User: My target is a bacterial toxin of the RelE/ParE family, from a type II toxin-antitoxin system, and my binder is a nanobody.

Target: MSGEQARYFPAAGLELEEAFEWYLERSLKAAEEFLLEIDRALAVIAAAPRIWPQFEAGTRRFVLRQFPYSIIFREADSAIEVVAVAHHKRRPRYWYHRLKS

Starting nanobody: QVQLQESGGGLVQAGGSLRLSCAASGFTSSLLFIGWYRQAPGKEREFVAAIIQDFFKVYADSVKGRFTISRDNAKNTVYLQMNSLKPEDTAVYYCAADKSFSLVNPDYWGQGTQVTVSS

Structure prediction before any mutation:
Amino acid sequence: MSGEQARYFPAAGLELEEAFEWYLERSLKAAEEFLLEIDRALAVIAAAPRIWPQFEAGTRRFVLRQFPYSIIFREADSAIEVVAVAHHKRRPRYWYHRLKS
Amino acid sequence: QVQLQESGGGLVQAGGSLRLSCAASGFTSSLLFIGWYRQAPGKEREFVAAIIQDFFKVYADSVKGRFTISRDNAKNTVYLQMNSLKPEDTAVYYCAADKSFSLVNPDYWGQGTQVTVSS
């Protein structure tokens, strides 16, 4: 059953790592809360990926409640692909080039 | 029973290197977090490095570029390669793990291994 795994685009993985490190430098508790919210979001997405509104370029968006980030994702090969872990201050569609192919 | 066992600590001169190992046993499900904390005498325990979801490698700012965490895919063993050691790296190093992301208070802890860096 491959539809329940999340896979990160390389750039999305780097964004998650960078965000985590930013919170870690300030507070271990904040870094923990960030990872927990990412993990819960991915579980919710994996359980019912298609209930989330379509966003752009075949992706969908999950907005975190406690952090200024969104998970930009799509379904591919019965798995969830994370295209971006996008800070809300980034320019719209800055991740669009990741979808070339 | 879940057990974490550290090894590889010891005395080393500043500028030297050590490699710590953490062998995990007794787990019935996948760990989402495994990593290293350290505690110097009279100080609070601090985060050092971790592998999260078997692919994120993250480091405290104080050790970036000097420490490298890695995992042996076959053995549930995590390593901490510590290069360019400084006296301020002196501490008891603890392996810790969690089935979720409880970074402040992970559920599973090893007994600790002493690392002493002399100047």
């Amino acid at each position: 059953m491959s539809g329940e795994q999340a896979r990160y685009f390389p750039a999305a993985g780097l964004e998650l790592e960078e965000a985590f490190e930013w919170y870690l430098e300030r507070s271990l508790k904040a870094a923990e809360e960030f990872l927990l919210e990412i993990d819960r979001a991915l579980a919710v997405i994996a359980a019912a990926p298609r209930i989330w509104p379509q966003f752009e370029a075949g992706t969908r968006r999950f907005v975190l409640r406690q952090f200024p980030y969104s998970i930009i994702f799509r379904e591919a090969d019965s798995a969830i692909e994370v295209v971006a872990v996008a800070h809300h201050k980034r320019r719209p569609r800055y991740w669009y080039h990741r979808l070339k192919s | 029973q879940v057990q974490l066992q550290e090894s590889g600590g010891g005395l080393v001169q500043a500028g030297g290197s050590l490699r710590l190992s953490c062998a995990a046993s007794g787990f019935t499900s996948s760990l989402l977090f495994i990593g290293w904390y350290r505690q110097a005498p009279g100080k609070e325990r601090e985060f050092v490095a971790a592998i999260i979801q078997d692919f994120f490698k993250v480091y405290a700012d104080s050790v970036k570029g000097r420490f490298t965490i890695s995992r042996d895919n076959a053995k549930n063993t995590v390593y901490l390669q510590m290069n360019s050691l400084k006296p301020e790296d002196t501490a008891v190093y603890y392996c810790a793990a969690d089935k979720s992301f409880s970074l402040v208070n992970p559920d599973y802890w090893g007994q600790g291994t002493q690392v002493t860096v002399s100047s």

What does the site look like?

Model: It is mostly helical. The target's hydrophobic Leu16, Phe20, Leu24, Leu28, Leu35 and Leu36 lie among acidic Glu17, Glu21, Glu25, Glu32 and Asp39, with Tyr8 on a nearby strand. Numbering runs sequentially along each chain, without an antibody scheme. All structures and effects here are a model's predictions, plausible but untested by experiment.

User: The binder's Phe101, in CDR3, rests against target Leu35, Leu36 and Asp39. Should I worry that F101L might wreck binding?

Model: No, it is predicted to enhance binding greatly, and this mutant becomes the working design. Leucine touches the same three residues, perhaps fitting them better than a rigid ring. Elsewhere, binder Lys57 and Tyr59 gain backbone hydrogen bonds to target Glu17 and Glu21, and Val58 reaches Glu17. Binder Phe55 loses its contact with Tyr8, and Lys64 its salt bridge to Glu25.

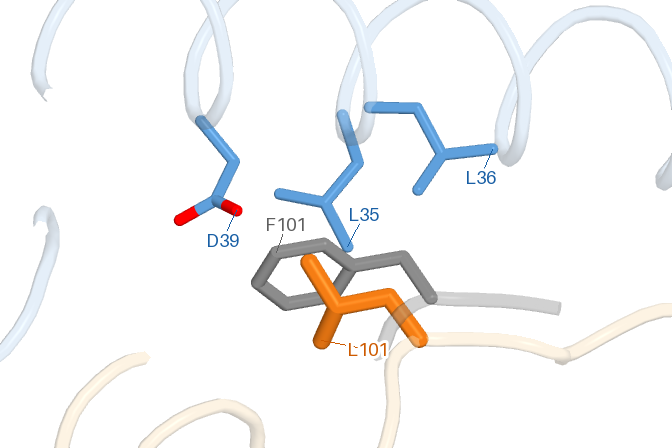
F101L beside target Leu35, Leu36 and Asp39, with the old side chain gray, the new one orange and target residues blue. Throughout, dashed lines are the polar contacts of just the one model drawn; the description keeps to bonds found in a majority of the models.

User: Binder Lys99, in CDR3, has no stable contact with the target. Is K99Y worth synthesizing for tighter binding?

Model: Probably not; predicted binding looks unchanged. Tyrosine finds no lasting partner either, which likely explains why. The working design keeps Lys99.

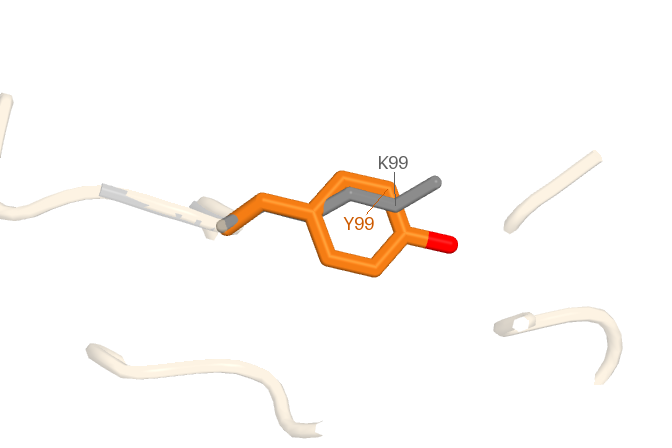
K99Y, with no target residue near enough to draw.

User: In the binder, CDR1's Ser29 has no steady partner, while Leu101 touches target Leu35, Leu36 and Asp39. CDR3's Val104 lies against target Leu28, Lys29 and Glu32, with a backbone hydrogen bond to the last. Your verdict on S29F, L101F and V104R together: tighter, looser or the same?

Model: Much looser in the model, so the working design stands. No reliable bound arrangement emerges. L101F undoes a favorable change, and arginine may fit poorly beside target Leu28 and positively charged Lys29, but their shares cannot be separated.

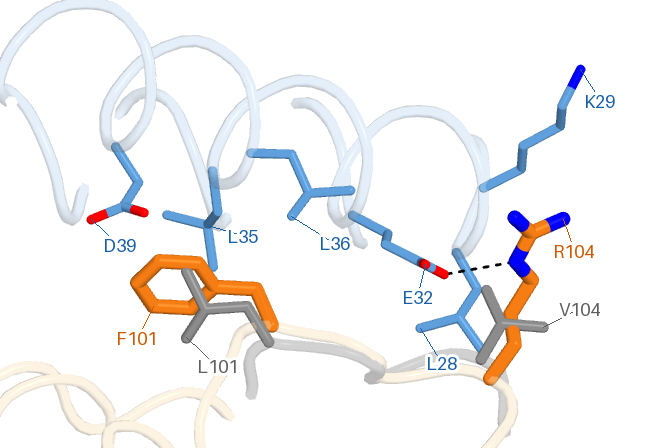
L101F and V104R with target Leu28, Lys29, Glu32, Leu35, Leu36 and Asp39.

User: In CDR2, Gln53 hydrogen-bonds to target Asp39, and Phe56 covers target Tyr8, Gly13, Leu16 and Glu17. What affinity change is expected from Q53G and F56I, plus V104R beside target Leu28, Lys29 and Glu32?

Model: A large predicted decrease, so none is kept. The model cannot place this nanobody with confidence. V104R appears in both mutants that behave this way, which makes it a suspect without isolating it.

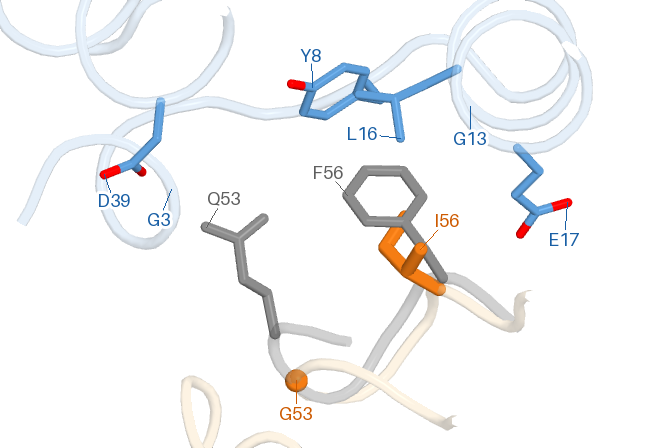
F56I and Q53G laid onto the earlier design's pose, near target Tyr8, Gly13, Leu16, Glu17 and Asp39.

User: The binder's Leu32, in CDR1, makes no consistent target contact. Should I be concerned that L32A could spoil binding?

Model: No, binding is predicted to improve, and L32A joins the working design. Alanine makes no consistent contact either, so the contacts do not explain the gain. A smaller side chain might let the binder's loops settle differently.

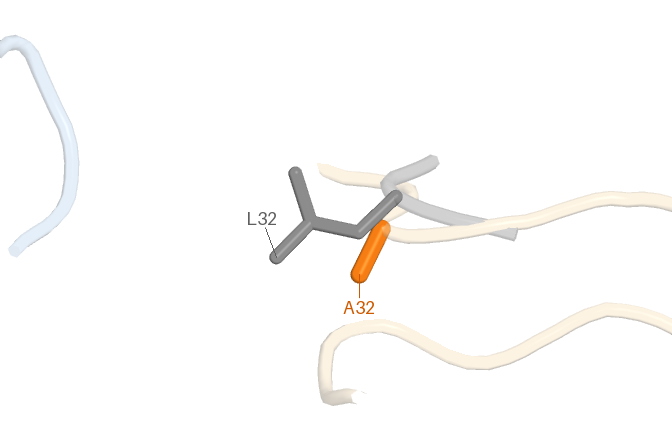
L32A, with no target residue within drawing range.

User: Binder Phe55, in CDR2, now touches target Tyr8. Phe56 spans target Tyr8, Gly13, Leu16 and Glu17, and Leu101 meets Leu35, Leu36 and Asp39. Is a mutant with F55Y, F56P and L101I worth making?

Model: No, it is expected to bind far worse and is set aside. Ile101 keeps leucine's partners, but Tyr55 shifts to target Leu16 and Leu35, and Pro56 touches only Glu17. Binder Gln53 and Lys57 lose their hydrogen bonds, and Val58 leaves Glu17. Proline may distort CDR2, though the other mutations could contribute.

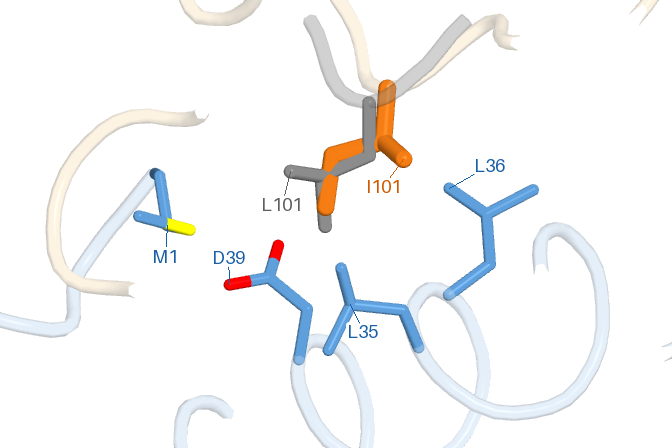
L101I with target Met1, Leu35, Leu36 and Asp39.

User: Take binder Gln53, bonded to target Asp39, along with Phe56 and Leu101 on those same patches. Is Q53M with F56M and L101F tighter, looser or the same?

Model: Looser, by prediction, so the working design stays. Met53 trades the hydrogen bond for contact with target Leu16, Met56 touches Leu16, Glu17 and Phe20, and Phe101 keeps leucine's partners. Binder Lys57 and Val58 both let go of Glu17. Restoring Phe101 could account for the decline, so neither methionine can be judged alone.

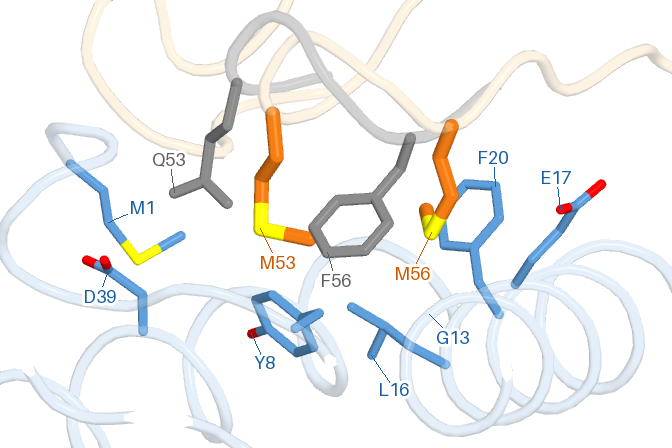
F56M and Q53M among target residues including Tyr8, Leu16, Glu17, Phe20 and Asp39.

User: What affinity change is expected from F56I alone, replacing the binder's ring over target Tyr8, Gly13, Leu16 and Glu17?

Model: None to speak of in the model, and Phe56 stays. Isoleucine retains only Leu16 and Glu17, suggesting that a bulky hydrophobic side chain can serve here without being aromatic. That also points toward Q53G or V104R as the trouble in the earlier mutant containing F56I.

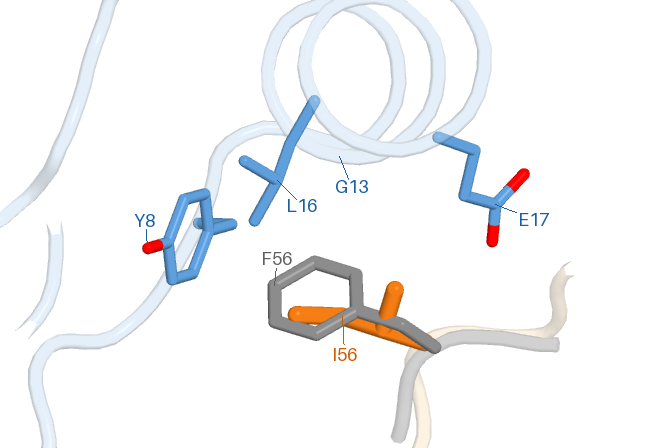
F56I against target Tyr8, Gly13, Leu16 and Glu17.

User: I'm worried that F56T, on that same patch, might wreck binding. Should I be?

Model: Yes, binding is predicted to worsen sharply, so it is dropped. Threonine touches only target Glu17, and binder Lys57 loses its backbone hydrogen bond. Being smaller and more polar, threonine probably cannot cover target Leu16 or steady the neighboring backbone.

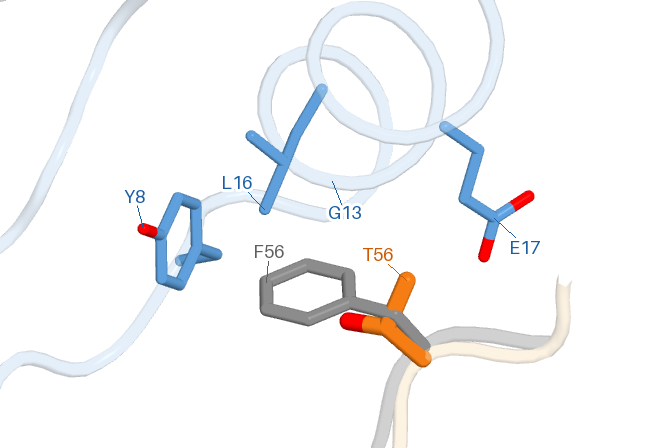
F56T against target Tyr8, Gly13, Leu16 and Glu17.

User: Binder Val58, in CDR2, nestles among target Glu17, Phe20 and Glu21. Is V58H worth synthesizing?

Model: No, its computed binding is far worse, and valine remains. There is no trustworthy complex to read contacts from. Histidine's larger, polar ring may not fit where compact valine meets Phe20.

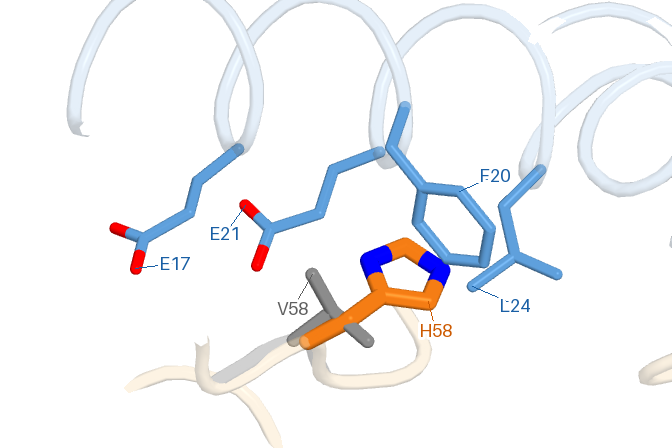
V58H laid onto the earlier design's pose, with target Glu17, Phe20, Glu21 and Leu24.

User: Next door, binder Lys57 makes a backbone hydrogen bond to target Glu17. What is the verdict on K57H?

Model: About the same predicted binding, so the working design is unchanged. Histidine preserves the bond, as makes sense for an interaction through the main chain. Lysine's positive charge seems dispensable despite the acidic neighbor.

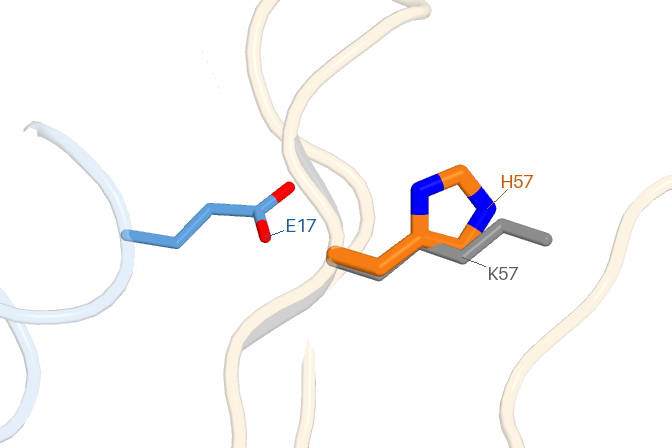
K57H beside target Glu17.

User: Given binder Gln53's hydrogen bond to target Asp39, how is Q53Y expected to change affinity?

Model: Hardly at all in the prediction, so Gln53 stays. Tyrosine also bonds to Asp39 and adds a contact with target Gly3. One hydrogen-bond donor apparently substitutes for another, with little gained from the extra contact.

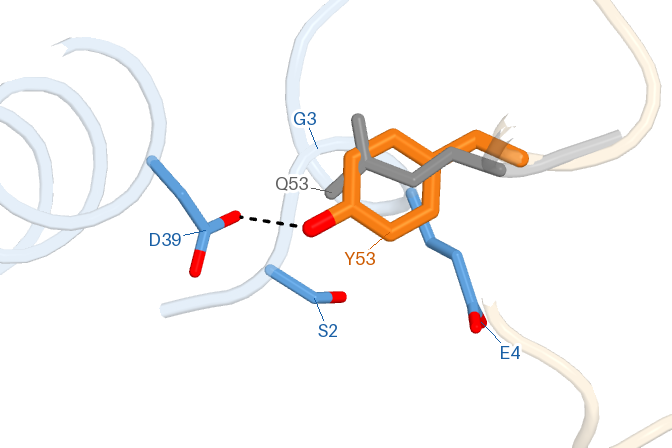
Q53Y with target Ser2, Gly3, Glu4 and Asp39.

User: CDR3's Leu103 touches target Phe20 and Leu28 and makes a backbone hydrogen bond to Glu32. Should I worry about combining L103E with F56S, by target Leu16, and L101F, by target Leu35 and Leu36?

Model: Yes, predicted binding falls steeply, and none is carried forward. The model finds no convincing docking arrangement. Besides restoring Phe101, this mutant makes two hydrophobic side chains polar and brings negative charge toward an acidic surface. Any of these could contribute.

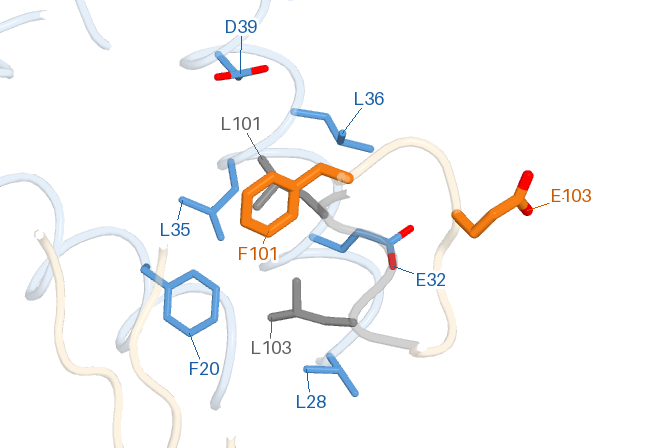
L101F and L103E laid onto the earlier design's pose, with target Phe20, Leu28, Glu32, Leu35, Leu36 and Asp39.

User: Back at binder Phe56, over target Tyr8, Gly13, Leu16 and Glu17, is F56D worth making?

Model: No, it is predicted to bind far more weakly, so Phe56 remains. The binder's placement becomes uncertain. Short, charged aspartate is likely a poor cover for Leu16 and may repel Glu17.

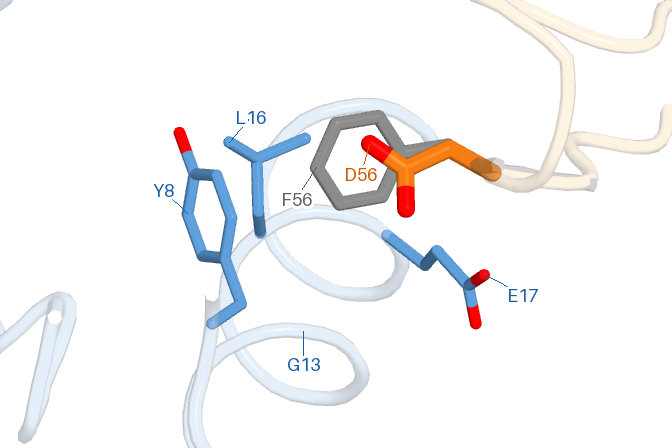
F56D laid onto the earlier design's pose, with target Tyr8, Gly13, Leu16 and Glu17.

User: Binder Lys57 bonds to target Glu17, Lys99 has no stable partner, and Leu103 touches target Phe20 and Leu28 while bonding to Glu32. Are K57H, K99Y and L103V together tighter, looser or the same?

Model: Tighter, the model predicts, and all three enter the working design. His57 keeps its backbone bond, and Tyr99 still lacks a partner. Val103 retains Leu28 and the backbone bond to Glu32 but leaves Phe20. K57H and K99Y are each neutral alone, so L103V is the likeliest contributor, though a joint effect is possible. The contacts show no clear reason for the gain.

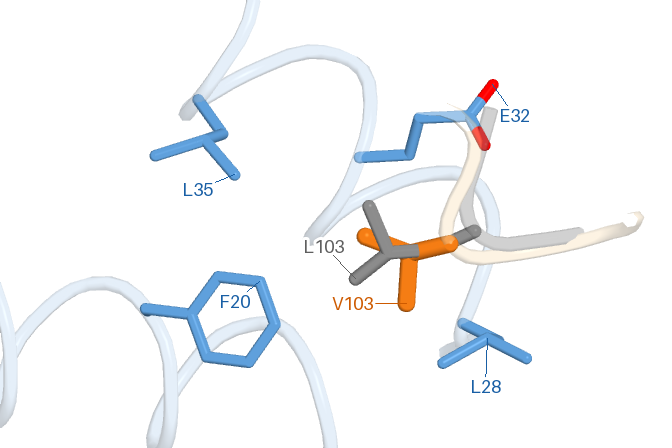
L103V with target Phe20, Leu28, Glu32 and Leu35.

User: Binder Phe56 still covers target Tyr8, Gly13, Leu16 and Glu17. What is the expected affinity change for F56V?

Model: A large computed decrease, so it is not adopted. Valine touches Leu16 and Glu17, while binder Phe55 picks up Tyr8. The tolerated isoleucine has the same partners as valine, so contacts alone do not explain this. Valine may bury too little surface, although the two mutations sit in different working designs.

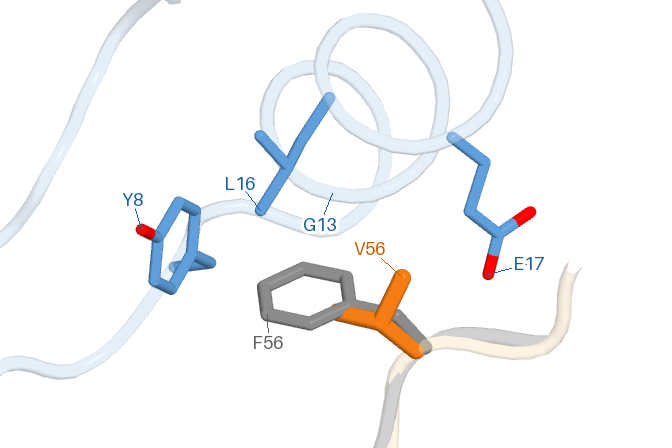
F56V against target Tyr8, Gly13, Leu16 and Glu17.

User: CDR2's Tyr59 makes a backbone hydrogen bond to target Glu21. Should I fear for binding with Y59L?

Model: Yes, it is predicted to worsen, and tyrosine stays. Leucine keeps that bond, but binder Asp61 loses its backbone bond to target Glu25. New contacts from binder Phe47 to Phe20 and Val103 to Glu32 apparently do not compensate. The tyrosine ring may help position the adjoining framework.

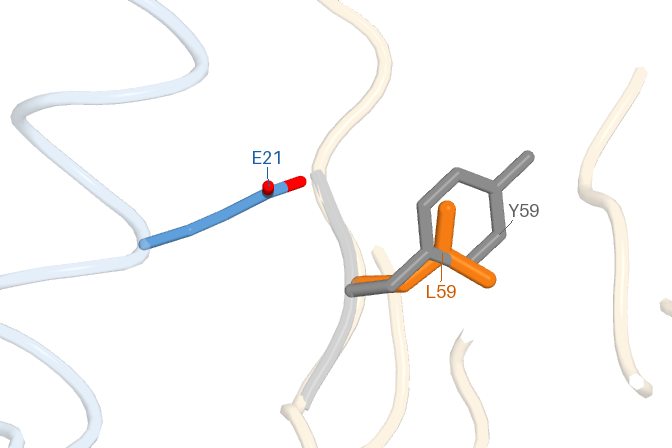
Y59L beside target Glu21.

User: With binder Val58 set among target Glu17, Phe20 and Glu21, is V58M worth synthesizing?

Model: No, it is expected to bind worse, so Val58 is retained. Methionine keeps Glu17 and Phe20 but loses Glu21. Together with V58H, this suggests a snug space suited to a compact hydrophobic side chain.

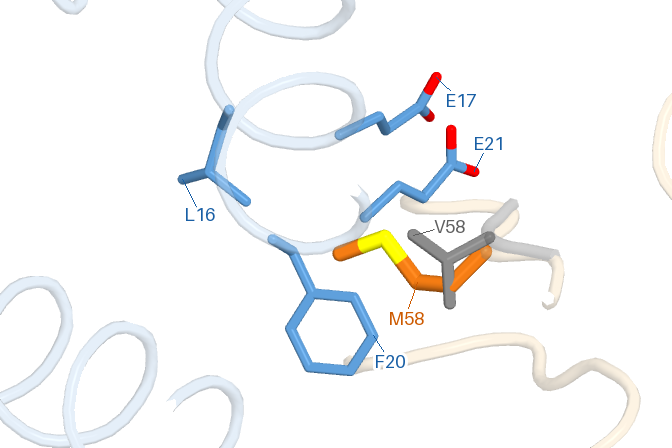
V58M with target Leu16, Glu17, Phe20 and Glu21.

User: Which design comes out best overall?

Model: The one carrying L32A, K57H, K99Y, F101L and L103V. It is predicted to bind far better than the start, with a confidently modelled interface.

Its sequence: QVQLQESGGGLVQAGGSLRLSCAASGFTSSLAFIGWYRQAPGKEREFVAAIIQDFFHVYADSVKGRFTISRDNAKNTVYLQMNSLKPEDTAVYYCAADYSLSVVNPDYWGQGTQVTVSS

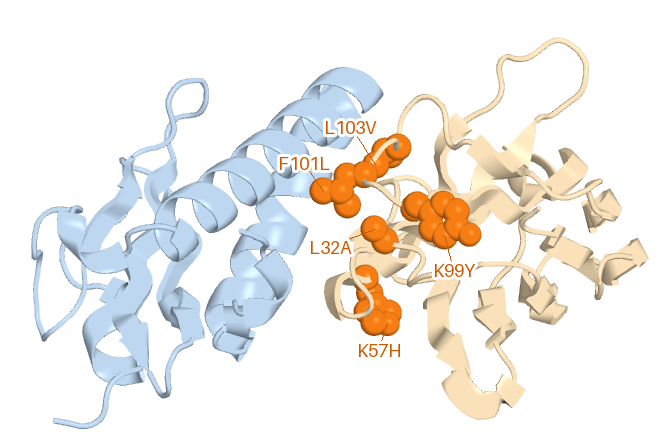
The whole final complex, with the target pale blue, the binder pale orange and side chains that differ from the start as orange spheres.

User: What does this target want from a binder?

Model: The predictions favor well-sized hydrophobic side chains against its helices, with hydrogen bonds to the surrounding acidic residues. In CDR2, that means bulky phenylalanine or isoleucine at 56 over target Leu16, and compact valine at 58 against Phe20. Position 53 accepts glutamine or tyrosine as a partner for target Asp39. Binder positions 57 and 59 bond through the backbone, yet tyrosine is favored over leucine at 59.

In CDR3, the predictions favor leucine over phenylalanine at 101, against target Leu35 and Leu36. The best design also has valines at 103 and 104, touching target Leu28 and bonding through the backbone to Glu32. Binder Phe47 and Ile52 cover more hydrophobic surface, though neither is varied, and alanine is favored over leucine at binder position 32 despite having no steady contact.

The predictions argue against small or polar residues at binder position 56 and larger ones at 58. Charged residues at 103 and 104 also look risky, though that evidence comes only from combined mutations.